# Mutating a nanobody against a Tdi1 domain protein

The target is the T6SS immunity protein Tdi1 C-terminal domain-containing protein from Saccharopolyspora.

Target sequence: MFEQFLDAYRLTATDGGQEVLDSVHPVLAPLFSQLGGSTFDDGLYRVHTPASAAVIDGFVVDAFPELDGRVACFGFDWLGQQWAIDTGSGSPGDPHVLLINPNTAEVSPFPIAFSRFHDEVFVDIKDLGERHLGEWAAEYPGQLPLAFDECVGNRIPIFAGGADSFENMSKQDVRVLWGTHSQILAQLR

Starting nanobody, numbered sequentially along the chain: QVKLEESGGGSVQTGGSLRLTCAASGRTDDTFQMGWFRQAPGKEREFVSGILSRGRFSGYADSVKGRFTISRDNAKNTVDLQMNSLKPEDTAIYYCAATERFRWPEDAGGYDYWGQGTQVTVSS

The predicted pose of the binder on its target:
């Protein structure tokens, strides 16, 4: 499930926060038990813990009420974008994956089974992600590695008219980014 | 800096086949996420097919699944769209698109570079 992903991505930190296993969707249990709280490539990708996923799931549902009862986040990138299973898609034992962007308010379905996602999609996109993070880090040196709870998100969300530029980005707590942007999005409805 | 050129468009009868090629030039050692979009007269541009930068994942619009196949050759910097079992509804201008940053393949707004388009006409 994760063999090619672990060959391609470099584990750079582990944050072993408190685990609440009875709250984990069964499909995610192998990921969380093996890799929960892991940081890859200085913050390019983080695997959630059960506790961190539960907090972010709440903000995702606040931002996108149509996902209530369907979404379970399992990881996030350096921009604070969430990767989640969609329990309403694919098969119940192997659902499809969503990408959820707090800055653009886009929910993007990926019609790939969760069991194949890390080894196929994540292995493919690593070079693009590394280049994008690397360009930002070259412009703003001294900001890496990102701590487990850190991301680089828009100061003004793109969906609210913020520019798609490095000047409109800052390192911040992923929960602050999601909490703030989900509240703004909910108010704009 | 990046130029995209489509080729292989033309006219065919229903049930026919065409192969579109998109050639990227101007980049040095970058890999692109690439896709095909189409626009029929009086309609919005719509997603046809997309392929991730290493070709490990490809996506298709429901209307073309099983008939169209996307493939890429990174050594040549090309992406091909093999279109089989063509229908009159496939008549459109087909656009190649590329981005250097990861995007959802179906989101046209996520692509930075666009070709000029090539006409595909499917007669009954």
């Amino acid at each position: 499930m994760f063999e090619q992903f672990l060959d391609a991505y470099r584990l750079t930190a582990t944050d072993g926060g408190q685990e609440v296993l009875d709250s984990v969707h069964p499909v995610l249990a192998p990921l969380f038990s093996q890799l929960g709280g892991s940081t890859f490539d200085d913050g390019l990708y983080r695997v959630h813990t059960p506790a961190s996923a539960a907090v972010i799931d709440g903000f995702v549902v606040d931002a996108f009420p149509e996902l209530d009862g369907r979404v379970a986040c399992f990881g996030f990138d350096w921009l604070g974008q969430q990767w989640a299973i969609d329990t309403g898609s694919g098969s119940p034992g192997d659902p499809h994956v969503l990408l959820i962007n707090p800055n653009t308010a886009e929910v993007s379905p990926f019609p790939i089974a969760f069991s194949r996602f890390h080894d196929e999609v994540f292995v493919d996109i690593k070079d693009l992600g590394e280049r994008h993070l690397g360009e930002w880090a070259a412009e703003y040196p001294g900001q890496l590695p990102l701590a487990f709870d850190e991301c680089v998100g828009n100061r003004i969300p793109i969906f609210a008219g913020g520019a798609d530029s490095f000047e409109n980005m800052s390192k911040q707590d992923v929960r602050v980014l999601w909490g703030t942007h989900s509240q703004i999005l909910a108010q704009l409805r | 800096q990046v130029k995209l050129e489509e080729s292989g468009g033309g006219s065919v009868q229903t049930g026919g086949s065409l192969r579109l090629t998109c050639a990227a030039s101007g980049r040095t050692d970058d890999t692109f996420q690439m896709g095909w979009f189409r626009q029929a007269p009086g309609k919005e541009r719509e997603f046809v097919s997309g392929i991730l930068s290493r070709g490990r994942f490809s996506g298709y619009a429901d209307s073309v699944k099983g008939r169209f196949t996307i493939s890429r050759d990174n050594a040549k910097n090309t992406v091909d769209l093999q279109m089989n079992s063509l229908k009159p509804e496939d008549t459109a201008i087909y656009y190649c698109a590329a981005t250097e940053r990861f995007r959802w393949p179906e989101d046209a707004g996520g692509y930075d570079y666009w070709g000029q388009g090539t006409q595909v006409t499917v007669s009954s």

Every structure and outcome here is computed, and none comes from a measurement.

Trial 1. We begin in the binder's CDR2 by mutating Ser53 to Leu, and predicted affinity falls sharply. The serine hydrogen-bonds to target Asp124 through both its side chain and its backbone, and rests against target Leu128. With leucine, no reliable binding arrangement emerges, so we can only infer that a bulky, nonpolar side chain fits poorly here. The parent sequence, our best so far, remains the starting one.

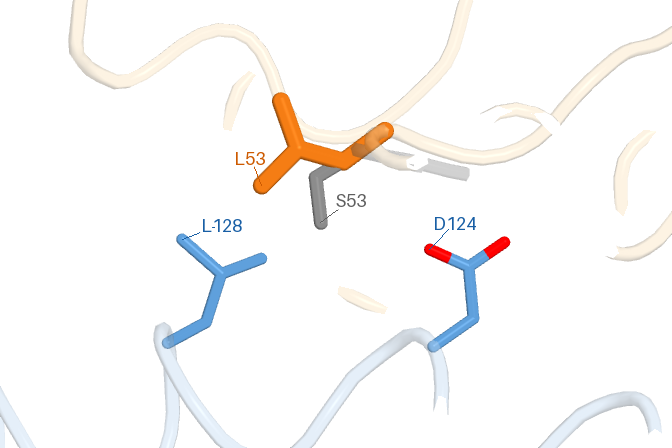
Binder Ser53 to Leu beside target Asp124 and Leu128, with the old side chain gray, the new one orange and target residues blue. In every panel, a dashed line is a polar contact in that particular model; the text goes by what most predictions agree on, which may be fewer bonds.

Trial 2. At the same position, Ser53 to Lys ranks worse than the parent sequence. The serine's contacts with target Asp124 and Leu128 disappear, and the lysine brings its positive charge close to target Arg131. Repulsion may contribute, but leucine is uncharged and fares worse still, so the shared problem is plausibly size. We keep serine.

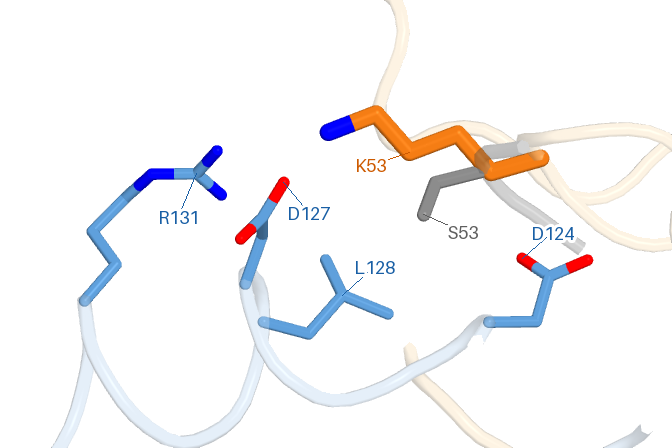
Binder Ser53 to Lys, with target Asp124, Asp127, Leu128 and Arg131.

Trial 3. Now we pair Leu52 to Arg in CDR2 with Phe102 to Leu in CDR3, and predicted affinity is essentially unchanged. Arginine gives up leucine's contacts with target Val121 and Ile125 and forms a salt bridge to target Asp124. Binder Leu102 still meets target Leu99, Ile125 and Leu128, but no longer reaches Trp83 or Phe110. The binder shifts, and its Asp29 replaces its Asp30 as the partner of target Arg131. Gains and losses may cancel, and neither mutation is carried forward.

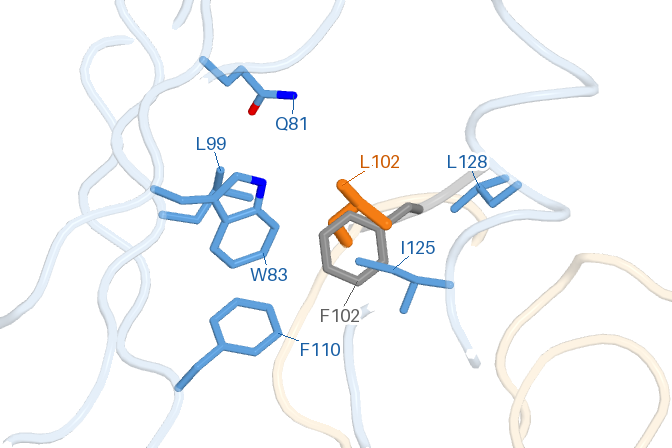
Binder Phe102 to Leu among target Trp83, Leu99, Phe110, Ile125 and Leu128.

Trial 4. With Leu52 to Ile and Arg101 to Tyr, the modelled interaction gets much weaker. In the parent sequence, Leu52 lies against target Val121, Asp124 and Ile125, while Arg101 in CDR3 hydrogen-bonds to target His132 and pairs with target Glu135. Tyrosine removes that positive charge, and isoleucine branches closer to the backbone than leucine. Either could matter, but the variant cannot be placed on the target with confidence. Both are dropped.

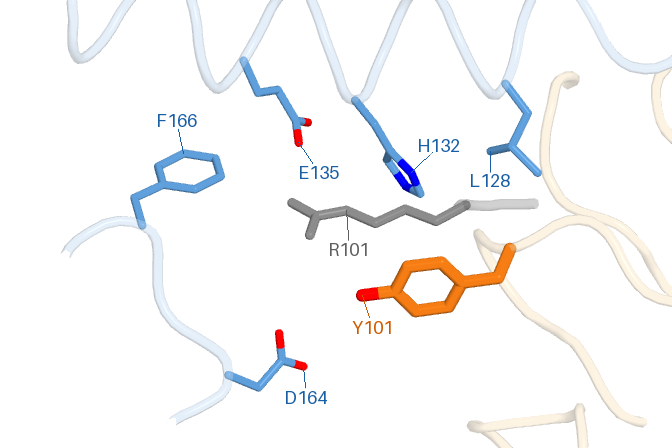
Binder Arg101 to Tyr, with target residues including His132, Glu135 and Asp164.

Trial 5. Phe32 to Tyr in CDR1, together with Thr99 to Ser in CDR3, is predicted to be helpful. Neither position makes steady contact with the target before or after, so the contacts do not explain the gain. An effect on loop shape is possible, and we cannot credit either mutation alone. Both enter the parent sequence.

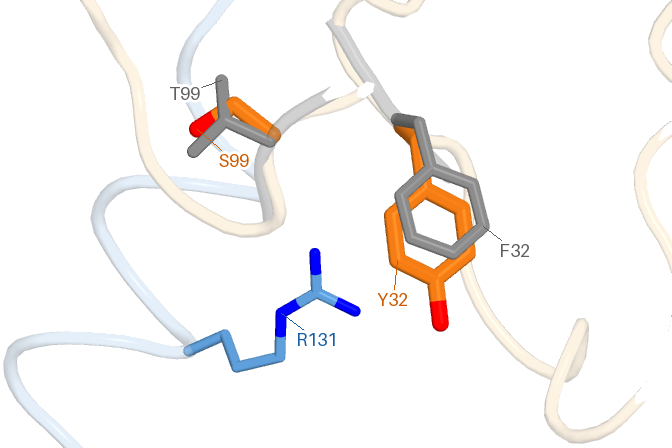
Binder Phe32 to Tyr and Thr99 to Ser, shown with target Arg131.

Trial 6. Within CDR1, Asp30 to Glu plus Tyr32 to Asn is computed to be strongly unfavorable. Binder Asp30 lies against target Arg131 and forms a salt bridge with it, whereas the longer glutamate holds no steady contact despite having the same charge. The new asparagine touches target Leu128, but binder Ser53 and Arg56 each lose a hydrogen bond. The disturbance seems to spread into CDR2, and the parent sequence stands.

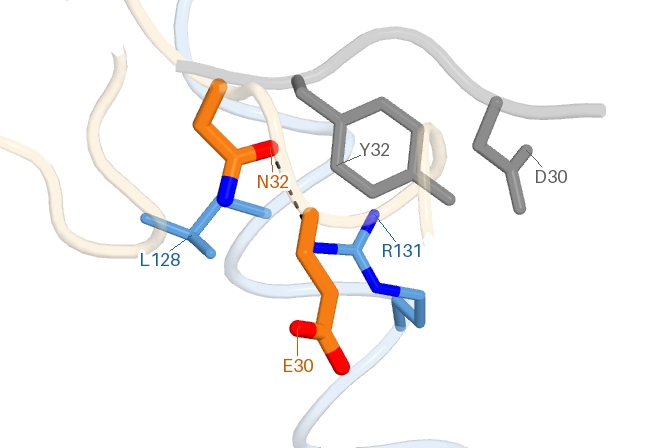
Binder Tyr32 to Asn and Asp30 to Glu, with target Leu128 and Arg131.

Trial 7. Next comes Glu100 to Val in CDR3, and predicted affinity rises. Both residues hydrogen-bond to target Arg131 through their backbone, which needs no particular side chain. Elsewhere, binder Asp30 loses its packing against that arginine, and binder Ser53 loses a hydrogen bond to target Asp124. These contacts offer no reason for the gain; perhaps it helps to remove a charge that has no salt bridge to the target. Val100 is carried forward.

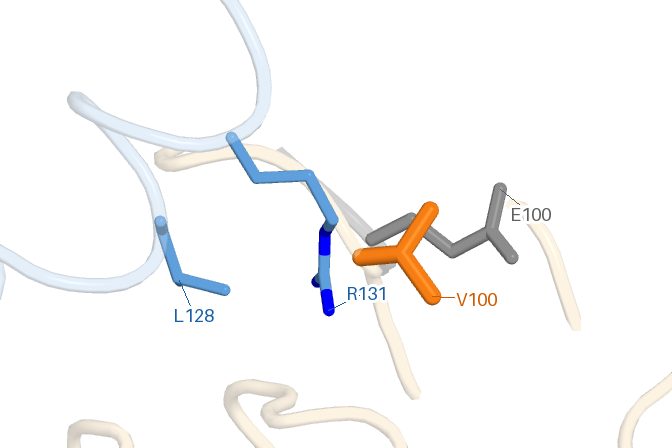
Binder Glu100 to Val, with target Leu128 and Arg131.

Trial 8. Leu52 to Met, on its own, ranks far worse. Methionine touches target Asp124 and Ile125 just as leucine does, and the only loss is the contact of binder Arg56 with target Glu120. That hardly accounts for so large a drop. One possibility is that the longer, more flexible side chain fits this surface less snugly. Leucine stays.

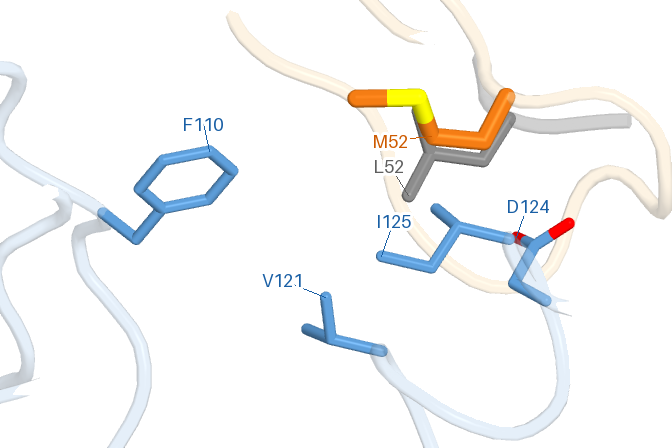
Binder Leu52 to Met, with target Phe110, Val121, Asp124 and Ile125.

Trial 9. This trial combines Thr31 to Ile, Gly55 to Met and Phe102 to Trp, and is predicted to be very harmful. In the parent sequence, Thr31 contacts target Leu128 and Arg131, the Gly55 backbone hydrogen-bonds to target Asp124, and Phe102 sits in a hydrophobic patch of target Trp83, Leu99, Phe110, Ile125 and Leu128. Every replacement is larger, so crowding is plausible, but the variant has no dependable placement in which to check this. We keep none of them.

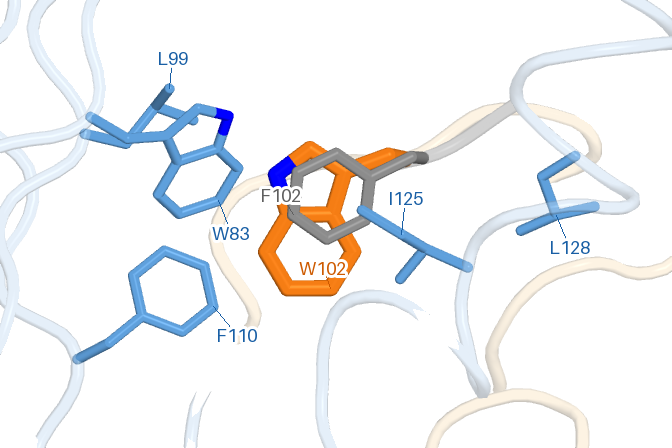
Binder Phe102 to Trp, laid onto the parent sequence's pose, with target Trp83, Leu99, Phe110, Ile125 and Leu128.

Trial 10. When we combine Thr31 to Pro, Arg54 to Gln and Phe102 to Leu, the modelled interaction gets stronger. Proline only grazes target Leu128 and loses the backbone hydrogen bond to target Arg131. Glutamine gives up a salt bridge to target Asp127 but keeps the backbone hydrogen bond to target Asp124. Leucine covers the hydrophobic patch except for target Leu128. Meanwhile the binder shifts, and its Asp30 settles against target Leu128 and Arg131, adding a backbone hydrogen bond to target His132. This new seating may outweigh the losses, though no single mutation can take the credit. All three join the parent sequence.

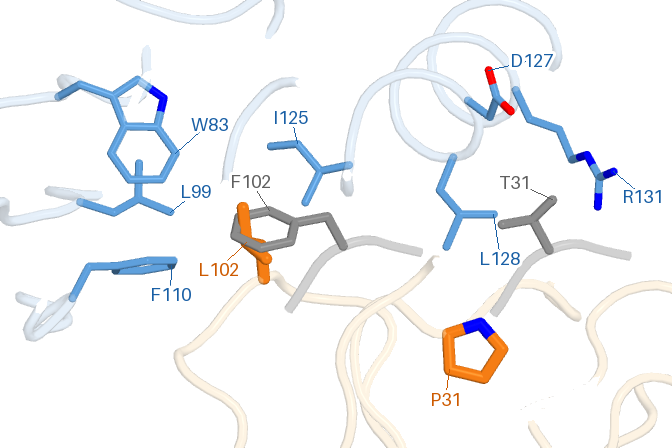
Binder Phe102 to Leu and Thr31 to Pro, with target residues including Trp83, Leu99, Phe110, Ile125, Leu128 and Arg131.

Trial 11. Phe57 to Tyr, Val100 to Ile and Arg103 to Ser together rank worse. Binder Phe57 rests on target Ile112, Glu120 and Val121, while tyrosine leaves them and merely brushes target Asp124. Serine loses the arginine's salt bridge to target Glu106. At binder position 100, either side chain makes only glancing contact with target His132. The lost packing and charge pair are therefore the likelier causes, and the set is discarded.

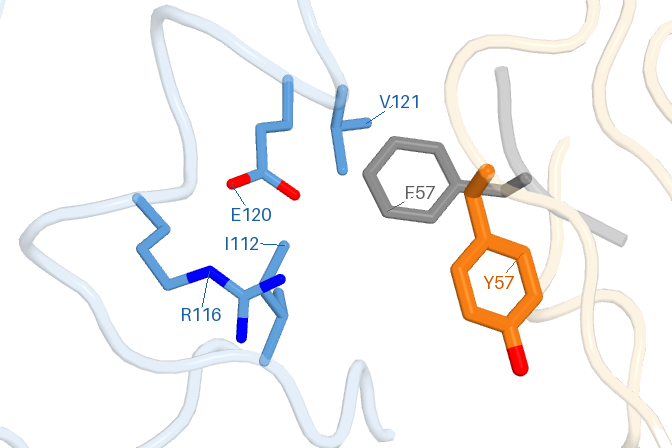
Binder Phe57 to Tyr, with target Ile112, Arg116, Glu120 and Val121.

Trial 12. We try Asp30 to Glu, Arg56 to Val and Phe57 to Lys, and predicted affinity falls steeply. Glutamate keeps the salt bridge to target Arg131 but loses the backbone hydrogen bond to target His132. Valine preserves the arginine's contacts with target Asp124. Lysine trades the phenyl ring's packing for a salt bridge to target Glu120 and a backbone hydrogen bond to Asp124, while approaching the positive target Arg116. Binder Tyr32, by now part of the interface, also loses its hold on target Gly129 and His132. The new polar contacts apparently cannot repay all this, so nothing is carried forward.

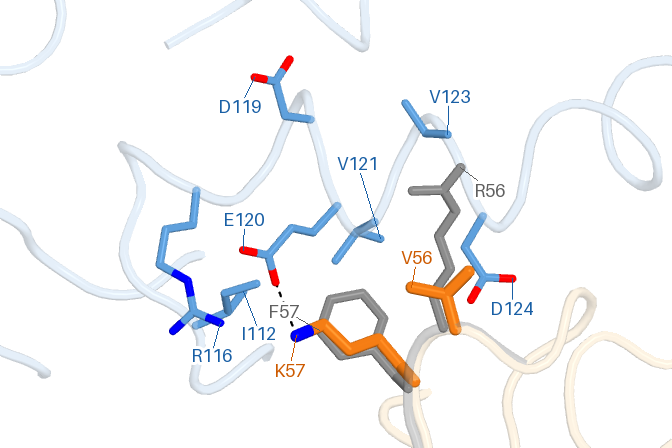
Binder Phe57 to Lys and Arg56 to Val, with target residues including Ile112, Arg116, Glu120, Val121 and Asp124.

Trial 13. Back in CDR1, Asp30 to Asn with Tyr32 to Lys is computed to be unfavorable. Neutral asparagine cannot form the salt bridge to target Arg131 and retains only the contact with target Leu128. The parent sequence's Tyr32 lies across target Ile125, Leu128 and His132 and hydrogen-bonds to the backbone of target Gly129. Lysine still touches Leu128 and hydrogen-bonds to His132, but probably substitutes poorly for a broad ring. Asp30 and Tyr32 stay in the binder.

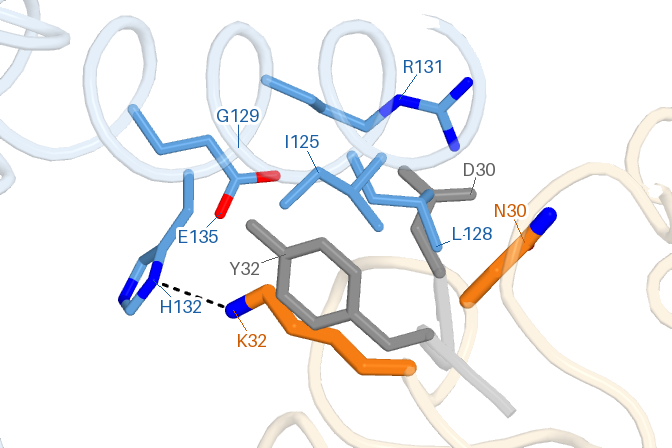
Binder Tyr32 to Lys and Asp30 to Asn, with target Ile125, Leu128, Gly129, Arg131, His132 and Glu135.

Trial 14. After Gln54 to His and Leu102 to Ile, the modelled interaction gets far weaker. The local contacts do not show why: histidine keeps those with target Asp124 and adds a hydrogen bond to target Asp127, and isoleucine meets the same hydrophobic residues as leucine. The losses appear in CDR1, where binder Asp30 loosens from target Arg131 and His132, and binder Tyr32 from His132. A subtle change in seating may be responsible. We retain the parent sequence.

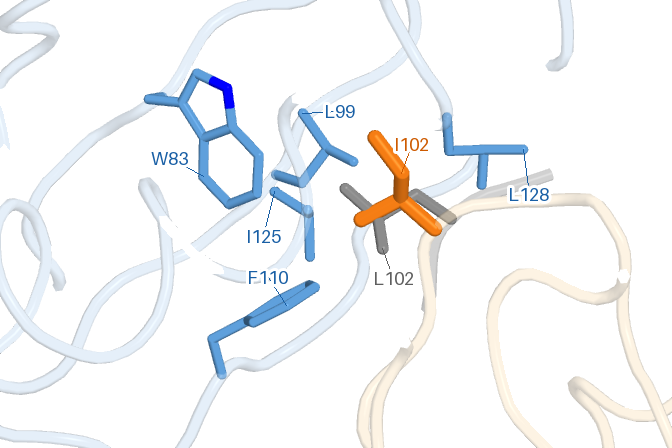
Binder Leu102 to Ile among target Trp83, Leu99, Phe110, Ile125 and Leu128.

Trial 15. The combination of Asp30 to Glu, Tyr32 to Met and Gly55 to Tyr ranks far worse. No trustworthy arrangement of the complex is found, so we reason from the old contacts. Methionine lacks the ring and hydroxyl that binder Tyr32 presents to the target, and glutamate lengthens the partner of target Arg131. A large ring in place of glycine could distort the CDR2 backbone around target Asp124. These effects cannot be separated, and all three mutations are dropped.

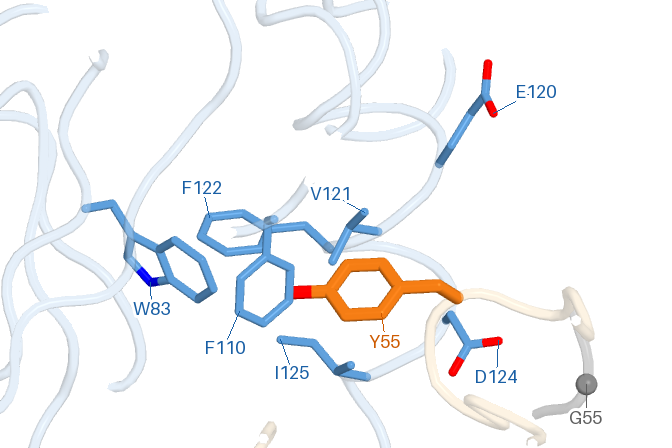
Binder Gly55 to Tyr, laid onto the parent sequence's pose, with target residues including Glu120, Val121, Asp124 and Ile125.

The best design is thus the one from trial 10. It carries Thr31 to Pro, Phe32 to Tyr, Arg54 to Gln, Thr99 to Ser, Glu100 to Val and Phe102 to Leu. It ranks far better than the start, and its interface is predicted with confidence.

Final sequence: QVKLEESGGGSVQTGGSLRLTCAASGRTDDPYQMGWFRQAPGKEREFVSGILSQGRFSGYADSVKGRFTISRDNAKNTVDLQMNSLKPEDTAIYYCAASVRLRWPEDAGGYDYWGQGTQVTVSS

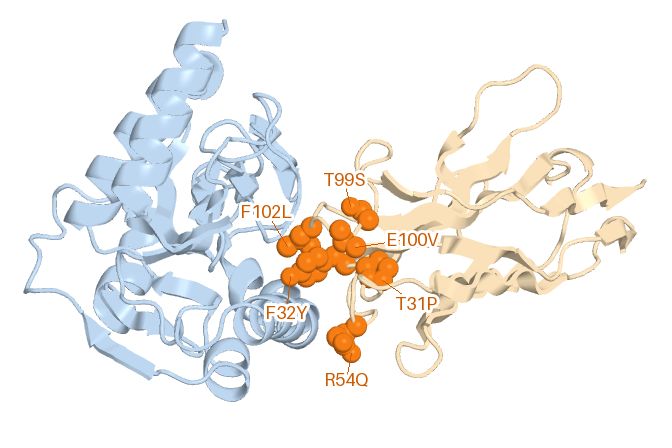
The whole final complex, with the target pale blue, the binder pale orange and the side chains that differ from the start as orange spheres.

So what does this target want from a binder? The predictions favor a CDR2 whose backbone, from position 53 to 56, hydrogen-bonds to target Asp124, with a small serine at 53 and probably glycine at 55. Hydrophobic side chains flank this stretch: binder Leu52 against target Ile125, and binder Phe57 against target Ile112 and Val121.

In CDR3, they favor leucine or phenylalanine at 102, facing target Trp83, Leu99, Phe110 and Ile125, and valine over glutamate at 100. In the final model, binder Trp104 covers target Phe110 and Pro111, while binder Arg101 and Arg103 pair with target Asp164 and Glu106, respectively. In CDR1, they favor aspartate at 30 for target Arg131, and tyrosine at 32 across target Ile125, Leu128 and His132.

The clearest things to avoid, each computed alone, are leucine or lysine at binder position 53 and methionine at 52. Bulk at 55, glutamate at 30, isoleucine or tryptophan at 102, and replacements for Tyr32 or Phe57 also look unfavorable, though we see these only alongside other mutations.